Researcher: How does a small helical protein grip a surface where aromatic rings lie among acidic and basic side chains? It has to cover the greasy parts without stranding charges. The target is an ASCH domain-containing protein from Pyramidobacter, possibly just one domain of it.

Target: MKALSVRQPYAWFIESGEKEVEYRTWKTDYRGDLLICASTNREPGIVEEFGVEGMKQCPAGVAVCVATLADIQPTEGIWGWILKNPRPVEYFPVKGKLHLFEVDDGLIRFSERRCKTPTELEQEPEFD

Starting binder, 89 residues: MDKEAFRKAIAEILNSINGRAYRFQIKIMVKRLIELGILPPESNSLEEIIEDLKEYIEEKKEEDEDDEEVEALEILLRLLRRQVKEERQ

Predicted structure:
Amino acid sequence: MKALSVRQPYAWFIESGEKEVEYRTWKTDYRGDLLICASTNREPGIVEEFGVEGMKQCPAGVAVCVATLADIQPTEGIWGWILKNPRPVEYFPVKGKLHLFEVDDGLIRFSERRCKTPTELEQEPEFD
Amino acid sequence: MDKEAFRKAIAEILNSINGRAYRFQIKIMVKRLIELGILPPESNSLEEIIEDLKEYIEEKKEEDEDDEEVEALEILLRLLRRQVKEERQ
């Protein structure tokens, strides 16, 4: 399956359905299912913004969900990747690569996991 | 640009984006740029901020560093350019 490396918490945001557009400076002709893989680096501030429960939703270095790349739309010189139907997978270690890469389909098992959403967990997010 | 004008421009970008996920992404990138001393400039326009950020991004691209950071900075750059374009129209 084609795979995309995404930094946490954005992989969690995709899994939850709250992030429907992933922005990239590059595009592809590929359409179909993408394995969303959480990269090894997380953004700072996850606990401050979403608490310890939010950090629990943000494993690193693992596959987290499958989403359908339905379209790519140009937006102000960048590309909006339209992602549909996120489906959680059982976590498994993935070594991410730049751009699209391949992961063995035999490693992919859909999960009954229900994650808490960013909206449910957000602390007072006032911009300073 | 002064600090207040910059905060207002960022607030308008944040308000134009649907969903909390995008607001978090922009907030973290702006905080990083403030920590790096790139933002806010004391007297620079949005155009000057954009040029400074563009130069910073090009330097980071030449380094063998985290491509996800460069990608996030390029997204911020594009959103700031959109804000400047809307203010001129």
């Amino acid at each position: 399956m084609k795979a995309l490396s995404v930094r946490q918490p954005y992989a969690w945001f995709i899994e939850s359905g709250e992030k429907e557009v992933e922005y990239r400076t590059w595009k592809t002709d590929y359409r179909g299912d993408l394995l969303i893989c959480a990269s090894t680096n997380r953004e700072p501030g996850i606990v401050e913004e979403f608490g310890v429960e939010g950090m629990k939703q943000c494993p690193a270095g693992v596959a987290v969900c499958v989403a359908t790349l339905a379209d790519i739309q140009p937006t102000e010189g960048i590309w909006g990747w339209i992602l549909k139907n996120p489906r959680p997978v059982e976590y498994f270690p993935v070594k991410g690569k730049l751009h699209l890469f391949e992961v063995d389909d035999g490693l992919i098992r859909f999960s009954e996991r229900r994650c808490k959403t960013p909206t449910e967990l957000e602390q007072e997010p006032e911009f300073d | 640009m002064d600090k207040e004008a910059f905060r207002k421009a960022i607030a308008e970008i944040l308000n134009s984006i649907n969903g909390r996920a995008y607001r978090f992404q922009i907030k973290i990138m702006v905080k990083r740029l403030i920590e790096l001393g790139i933002l806010p400039p004391e007297s620079n326009s949005l155009e000057e901020i954009i040029e400074d950020l563009k130069e910073y991004i090009e330097e980071k691209k030449e380094e063998d560093e985290d491509d996800e950071e460069v990608e996030a900075l390029e997204i911020l750059l594009r959103l700031l350019r959109r804000q400047v374009k809307e203010e001129r129209q």

Modeller: All the structures and binding changes here are computed, not measured. Initially, binder helix 2 sets F24 among target P9, Y10, F13, G45, E49 and F50, while binder R20, K27 and R32 form salt bridges with target glutamates. From helix 4, binder E68 meets target R7.

Researcher: Does D67V+E71I gain or lose affinity against the starting design?

Modeller: Neither; predicted affinity is conserved. Binder I71 rests on target Y23 and R24, which the glutamate only grazed, and V67 brushes target T25. But the binder shifts and its I28 leaves target P44, perhaps offsetting the new packing. The starting design stays.

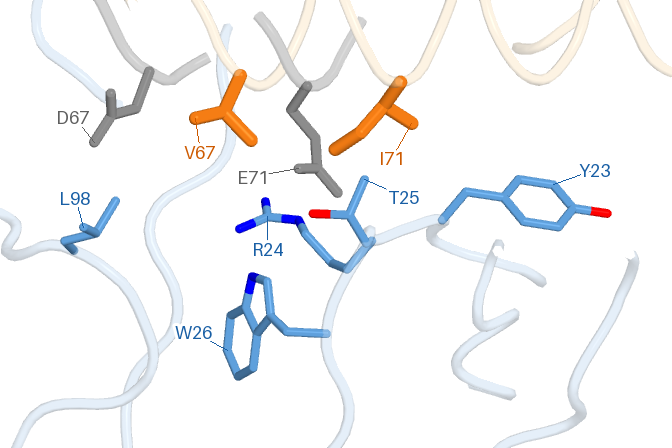
D67V+E71I near target Y23, R24 and T25, with old side chains gray, new ones orange and target residues blue. Each close-up shows one of several predicted models, with close polar atoms joined by dashes; the description keeps to bonds found in a majority of the models.

Researcher: L14F+F24W: good idea or bad idea for binding?

Modeller: Bad idea; predicted binding drops, and the model cannot place the binder reliably. Binder L14 lay against target F127, and F24 sat in the patch around target F13 and F50. Larger rings may not fit, though either change could be responsible. Neither is kept.

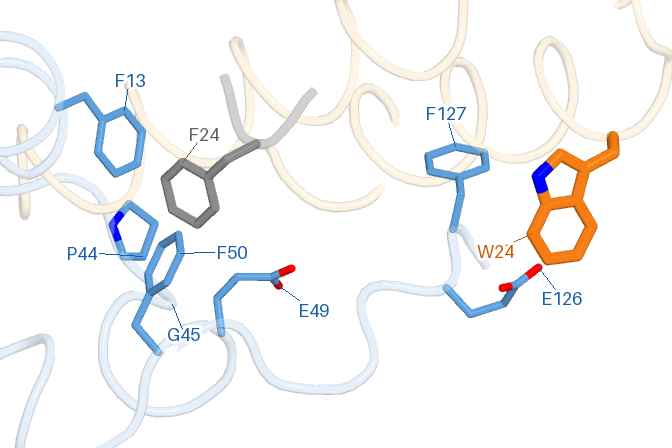
F24W laid onto the earlier pose, near target F13, E49 and F50.

Researcher: What's the likely effect of E69D+E71A?

Modeller: Likely a large gain in binding. In binder helix 4, E69 had no stable contact, but D69 forms a salt bridge with target R7, despite nearby target E43. A71 settles against target Y23. Binder E68 gives up its own bridge to R7 and lies against target R24. Shorter side chains may let the helix seat better, though the credit belongs to the pair. This becomes the best design so far.

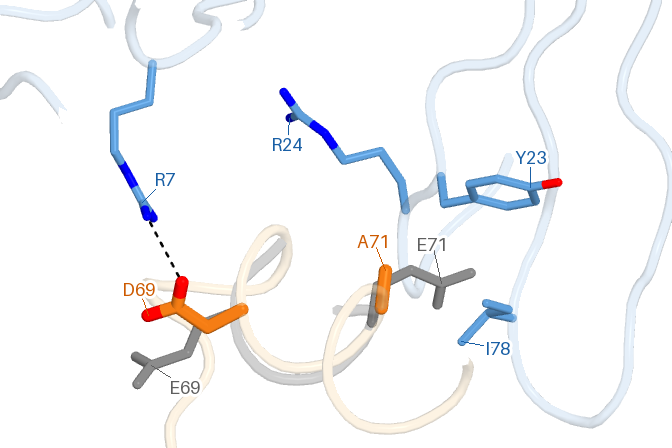
E69D+E71A near target R7, Y23 and R24, with the old binder laid onto the new pose.

Researcher: Does V30E+R32A raise or lower affinity relative to that?

Modeller: Predicted affinity falls sharply, with no dependable pose. In helix 2, binder V30 touched target F127, a poor partner for a carboxylate. Removing binder R32 might ease repulsion from target R7, but any such relief does not rescue the pair, which is dropped.

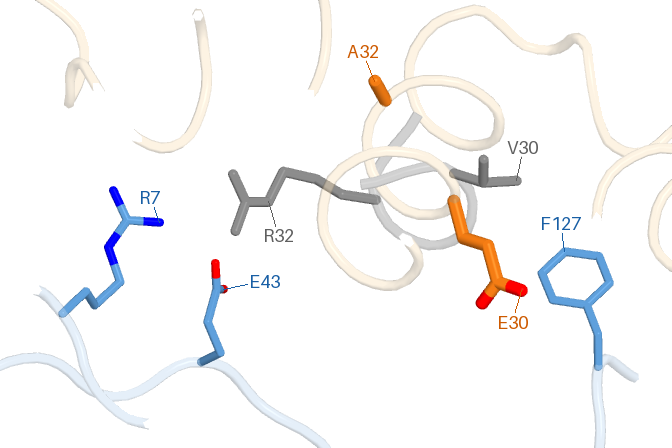
V30E+R32A laid onto the earlier pose, near target R7, E43 and F127.

Researcher: Is K27R a good idea for binding?

Modeller: It makes little predicted difference. Both side chains give binder helix 2 a salt bridge to target E49. Arginine trades a hydrogen bond to the target's E126 backbone for packing against P125. The shared positive charge probably matters more than the shape. Lysine stays.

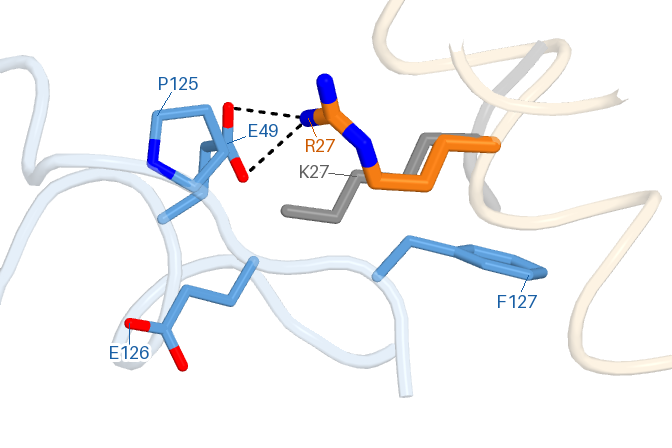
K27R near target E49, P125 and E126.

Researcher: What should I expect from I28Y+E68N?

Modeller: Likely a loss in binding. Binder Y28 extends beyond target P44 to G45 and E49, and hydrogen-bonds to E48. Binder N68, however, has only a hydrogen bond to target R24, where glutamate had a salt bridge and also reached the target's R7 backbone. That loss may outweigh the tyrosine's extra contacts. The pair is discarded.

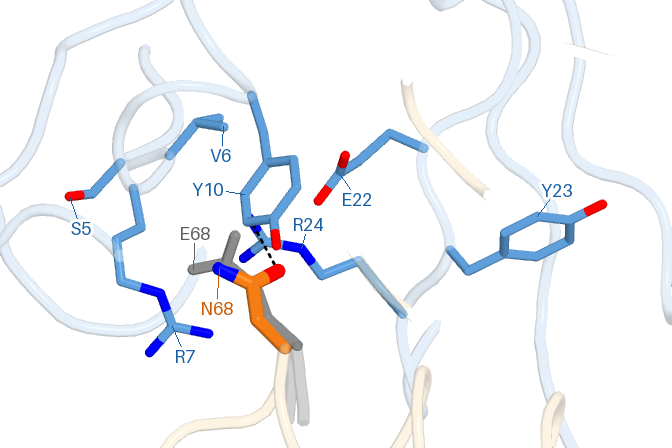
E68N near target R7, E22 and R24.

Researcher: Does E65Y+V70S gain or lose affinity?

Modeller: It loses a great deal in the prediction, and the binder docks differently. Binder loop residue E65 only skimmed target L98, while V70 in helix 4 rested on target T25. Neither replacement holds a contact. Serine may be too small and polar to do valine's job, but the tyrosine could also be responsible. Neither carries forward.

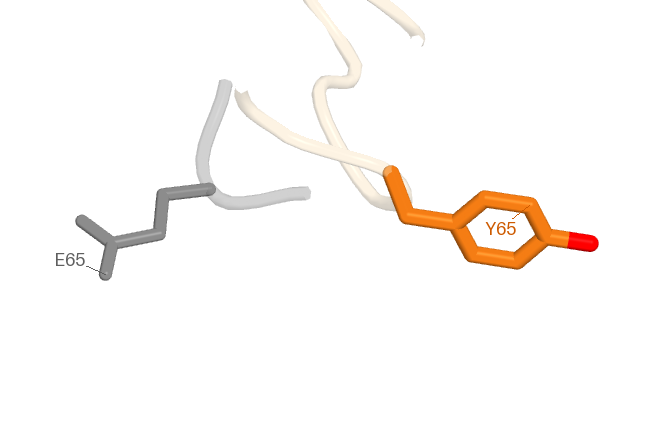
E65Y, with the old binder laid onto the new pose and no target residue close enough to draw.

Researcher: V70T: good or bad for binding?

Modeller: Neither, really; modelled binding holds steady. Threonine is branched like valine and still lies against target T25, while binder E68 adds contact with target V6. A hydroxyl seems acceptable here when the shape is preserved. Valine stays.

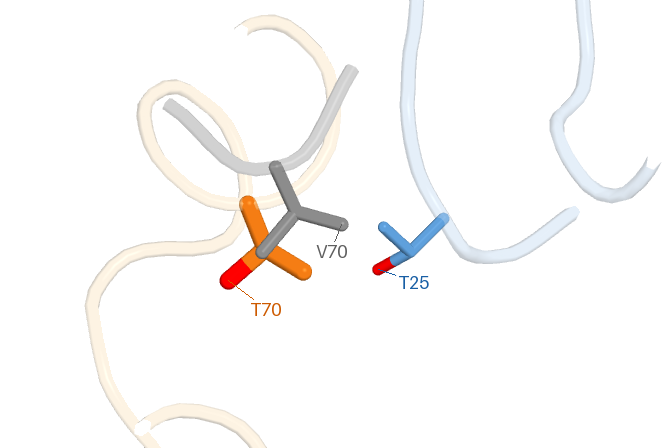
V70T beside target T25.

Researcher: What's the likely effect of R78Q?

Modeller: Likely no real change. Further along binder helix 4, glutamine leans on target E76 as arginine did, and adds a hydrogen bond to its backbone. The positive charge appears dispensable in this design, but arginine is retained.

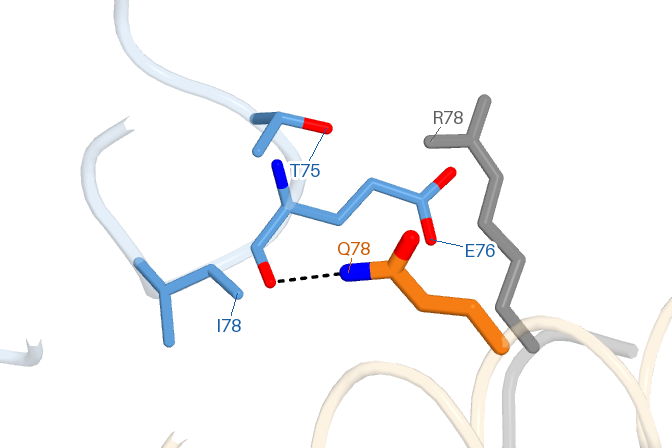
R78Q near target T75, E76 and I78.

Researcher: Does I28E strengthen or weaken binding?

Modeller: Predicted affinity rises. Isoleucine lay on target P44; glutamate lies along target E43 and hydrogen-bonds to the target's G45 backbone. Binder K31 also gains a salt bridge to target E48, and binder F24 exchanges target F13 for I46. These gains seem to outweigh having two acids side by side. This is now the best design so far.

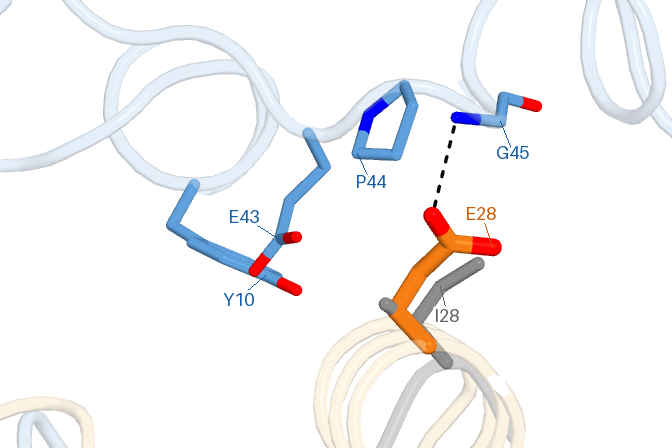
I28E near target E43, P44 and G45.

Researcher: Is D67P a good move or a bad one?

Modeller: A bad one; predicted binding drops steeply. By this round, binder loop residue D67 bridges to target R24, touches T25 and hydrogen-bonds to W26. Proline keeps none of this and restricts the backbone. The pose shifts, with binder E68 and A71 losing their packing on R24, so the aspartate may help position helix 4. It stays.

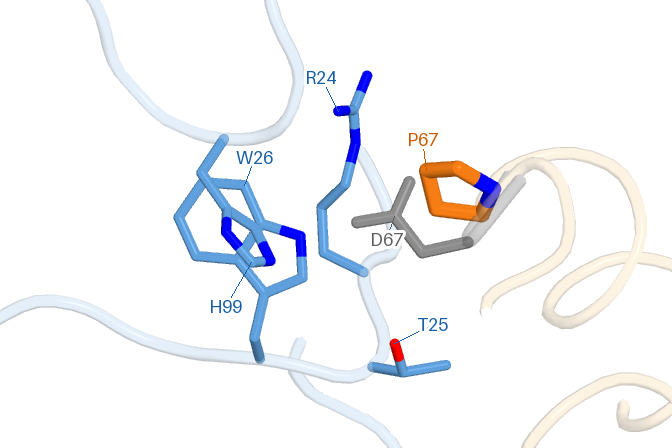
D67P near target R24, T25 and W26.

Researcher: What is V30I+I34M likely to do?

Modeller: It likely improves binding. Neither of these binder helix 2 positions now holds a target contact, before or after the change, so the contacts don't explain it. An effect on the binder's own packing is only a guess. Both changes join the best design so far.

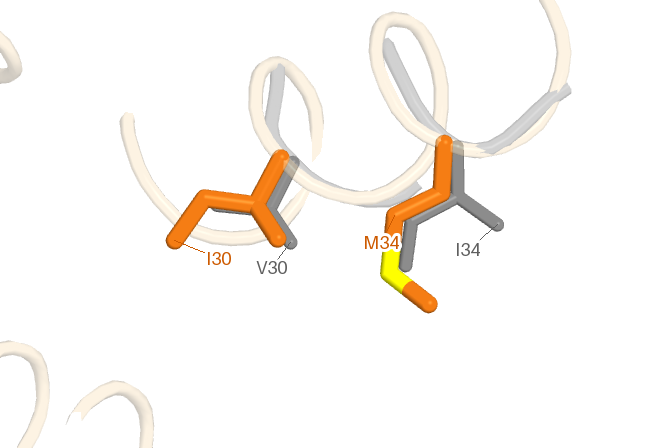
V30I+I34M, with no target residue close enough to draw.

Researcher: Does E28Q+R78Q gain or lose affinity?

Modeller: It loses predicted affinity. Binder Q28 still touches target E43 but lacks the bond to the target's G45 backbone, and binder K31 loses target E48. Binder Q78 forfeits the salt bridge that arginine now makes with target E76. R78Q was neutral earlier, which points toward position 28, but that was before this bridge formed. Both are dropped.

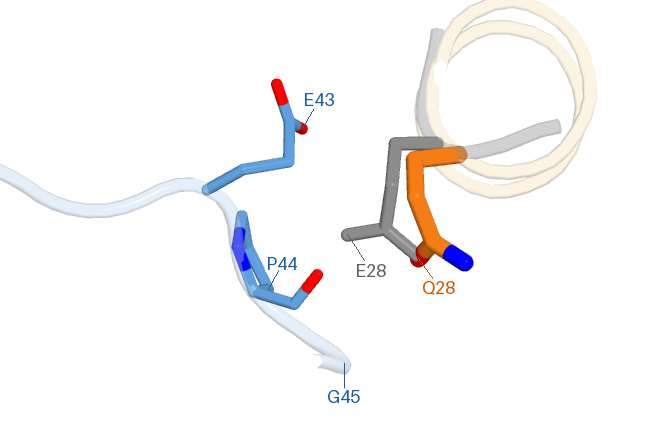
E28Q near target E43, P44 and G45.

Researcher: E68D+A71E: good idea or bad?

Modeller: Bad, with a large predicted drop. Binder E68 spanned target V6, R7 and R24; the shorter aspartate keeps just a salt bridge, now to R7. Binder E71 bridges to R24 but loses alanine's contact with target Y23, and binder R20 leaves target F13, E49 and F50. New salt bridges apparently cannot replace that close fit. Neither change is kept.

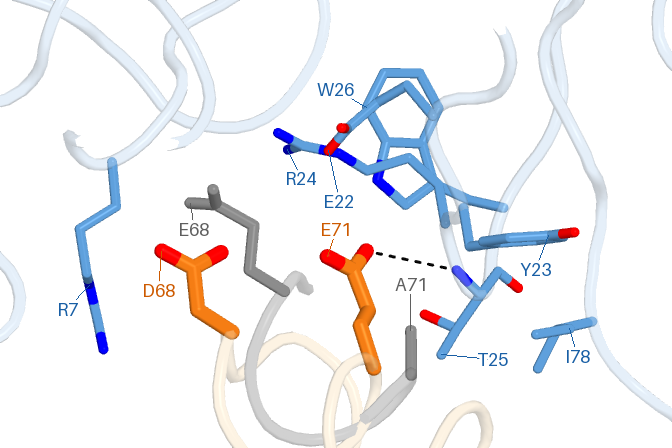
E68D+A71E near target R7, Y23 and R24.

Researcher: What's the likely effect of E68I+R78Y?

Modeller: Likely weaker binding. Binder I68 lies against target R7 and Y10, but its side chain can neither hydrogen-bond to the R7 backbone nor pair with target R24. Binder Y78 touches target E76 without a salt bridge. Both swap polar bonds for plain packing, a plausible cost. The best design so far stands.

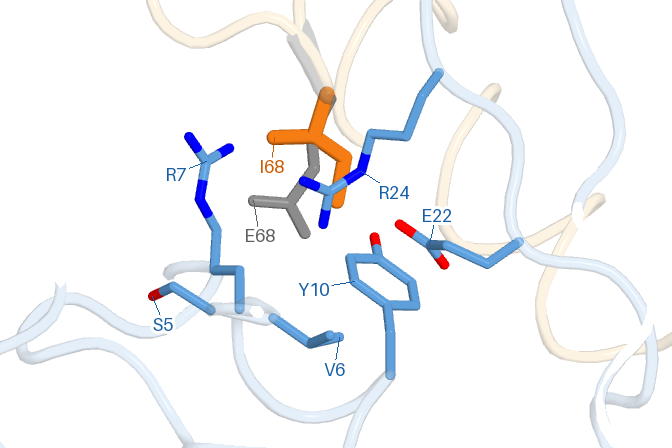
E68I near target R7, Y10 and R24.

Researcher: Does affinity go up or down with E74K+R82K?

Modeller: Down, in the prediction. In binder helix 4, K74 keeps the contact with target I78 and adds a bond to the target's G77 backbone; position 82 has no lasting contact either way. The cost may lie across the interface, where binder R20 loses target E49, F50 and P118, though it gains T119. The pair is set aside.

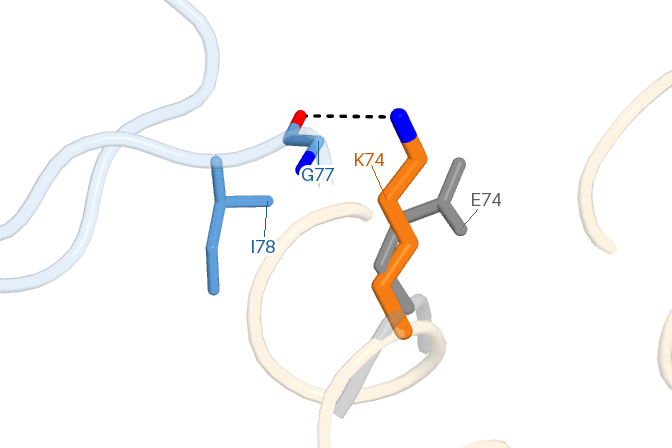
E74K near target G77 and I78.

Researcher: Is E28L+R32L good or bad for binding?

Modeller: Very bad, as modelled, and no reliable pose emerges. Binder E28 bonded to the target's G45 backbone, and binder R32 paired with target E43. Leucine side chains can do neither, which probably leaves this polar edge without partners. Neither is adopted.

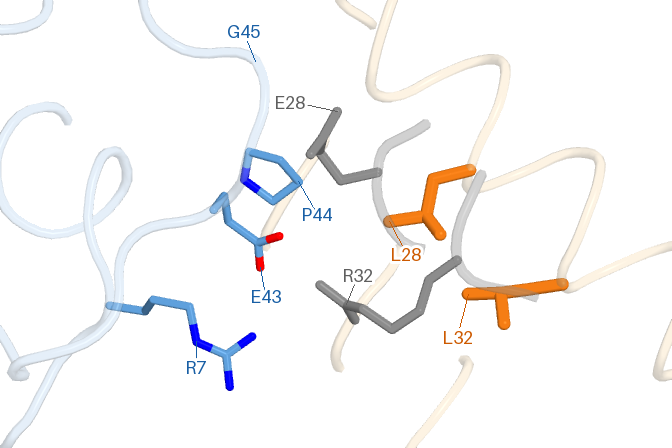
E28L+R32L laid onto the earlier pose, near target R7, E43 and G45.

Researcher: What would E65L+E68L probably do?

Modeller: It probably costs a lot of binding. Binder L65 loses a faint touch on target L98 and H99. Binder L68 merely rests on target R7, without glutamate's backbone bond or its bridge to target R24. Position 68 has more to lose and is the likelier cause, though it is never changed alone. Both glutamates stay.

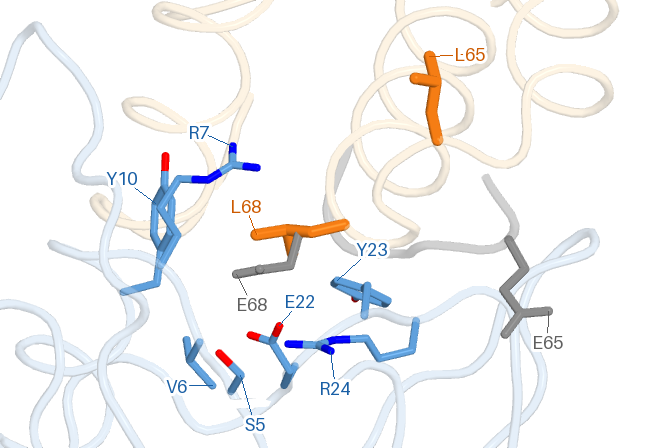
E65L+E68L near target V6, R7 and R24.

Researcher: Does R20L+Y22L gain or lose affinity?

Modeller: Predicted affinity falls heavily, and the binder adopts another pose. Binder R20 lay across target F13 and F50 while bridging to E49 and E122. Binder Y22 packed against target K19 and Y23 and bonded to the V21 backbone. L20 only grazes target E18, and L22 holds nothing. Leucine seems unable to supply that mix of packing and polar bonding, so the pair is dropped.

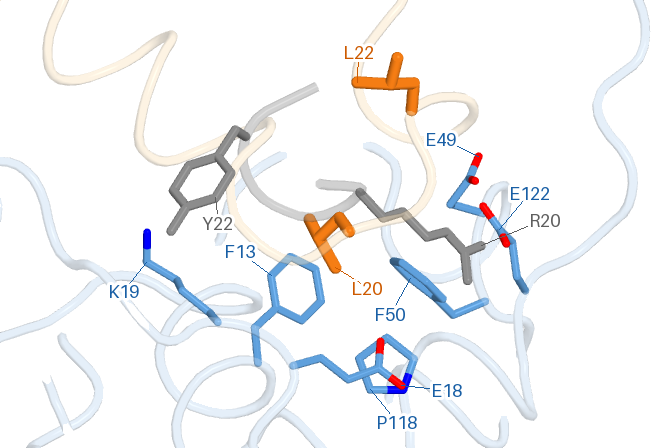
R20L+Y22L near target F13, K19, E49 and E122.

Researcher: Which design comes out best overall?

Modeller: The one carrying I28E+V30I+I34M+E69D+E71A. It has a confidently modelled interface and is predicted to bind far better than the start.

Final binder: MDKEAFRKAIAEILNSINGRAYRFQIKEMIKRLMELGILPPESNSLEEIIEDLKEYIEEKKEEDEDDEDVAALEILLRLLRRQVKEERQ

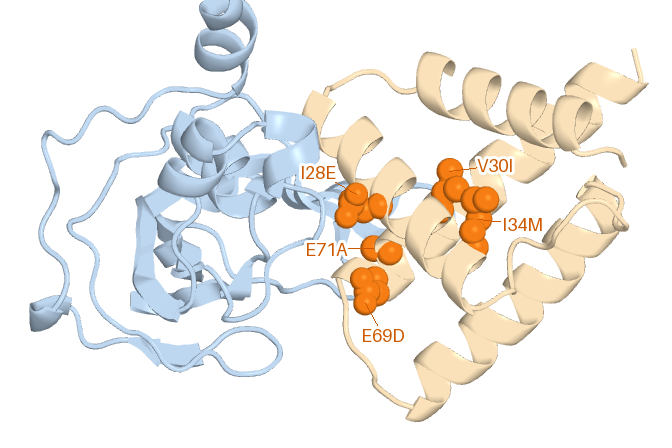
The final complex, target pale blue and binder pale orange, with side chains that differ from the start as orange spheres.

Researcher: So what does this target want from a binder?

Modeller: On binder helix 2, the predictions favor phenylalanine at 24, in the patch lined by target P9, Y10, I46 and F50, with R20 and Y22 supplying both packing and polar bonds. They favor positive side chains at 27, 31 and 32, facing target E49, E48 and E43, and glutamate at 28 to reach the target's G45 backbone. Binder I30 and M34 help as a pair, for unclear reasons.

Around binder helix 4, they favor acids at 67, 68 and 69 for target R24 and R7, a branched valine or threonine at 70 against target T25, and alanine at 71 against target Y23.

They disfavor proline at binder 67, replacing E68, enlarging L14 and F24 together, and putting leucines where polar side chains bond to the target. Most of that evidence comes from paired changes, so individual blame is uncertain. An added contact is also no assurance of better predicted binding when others are lost elsewhere.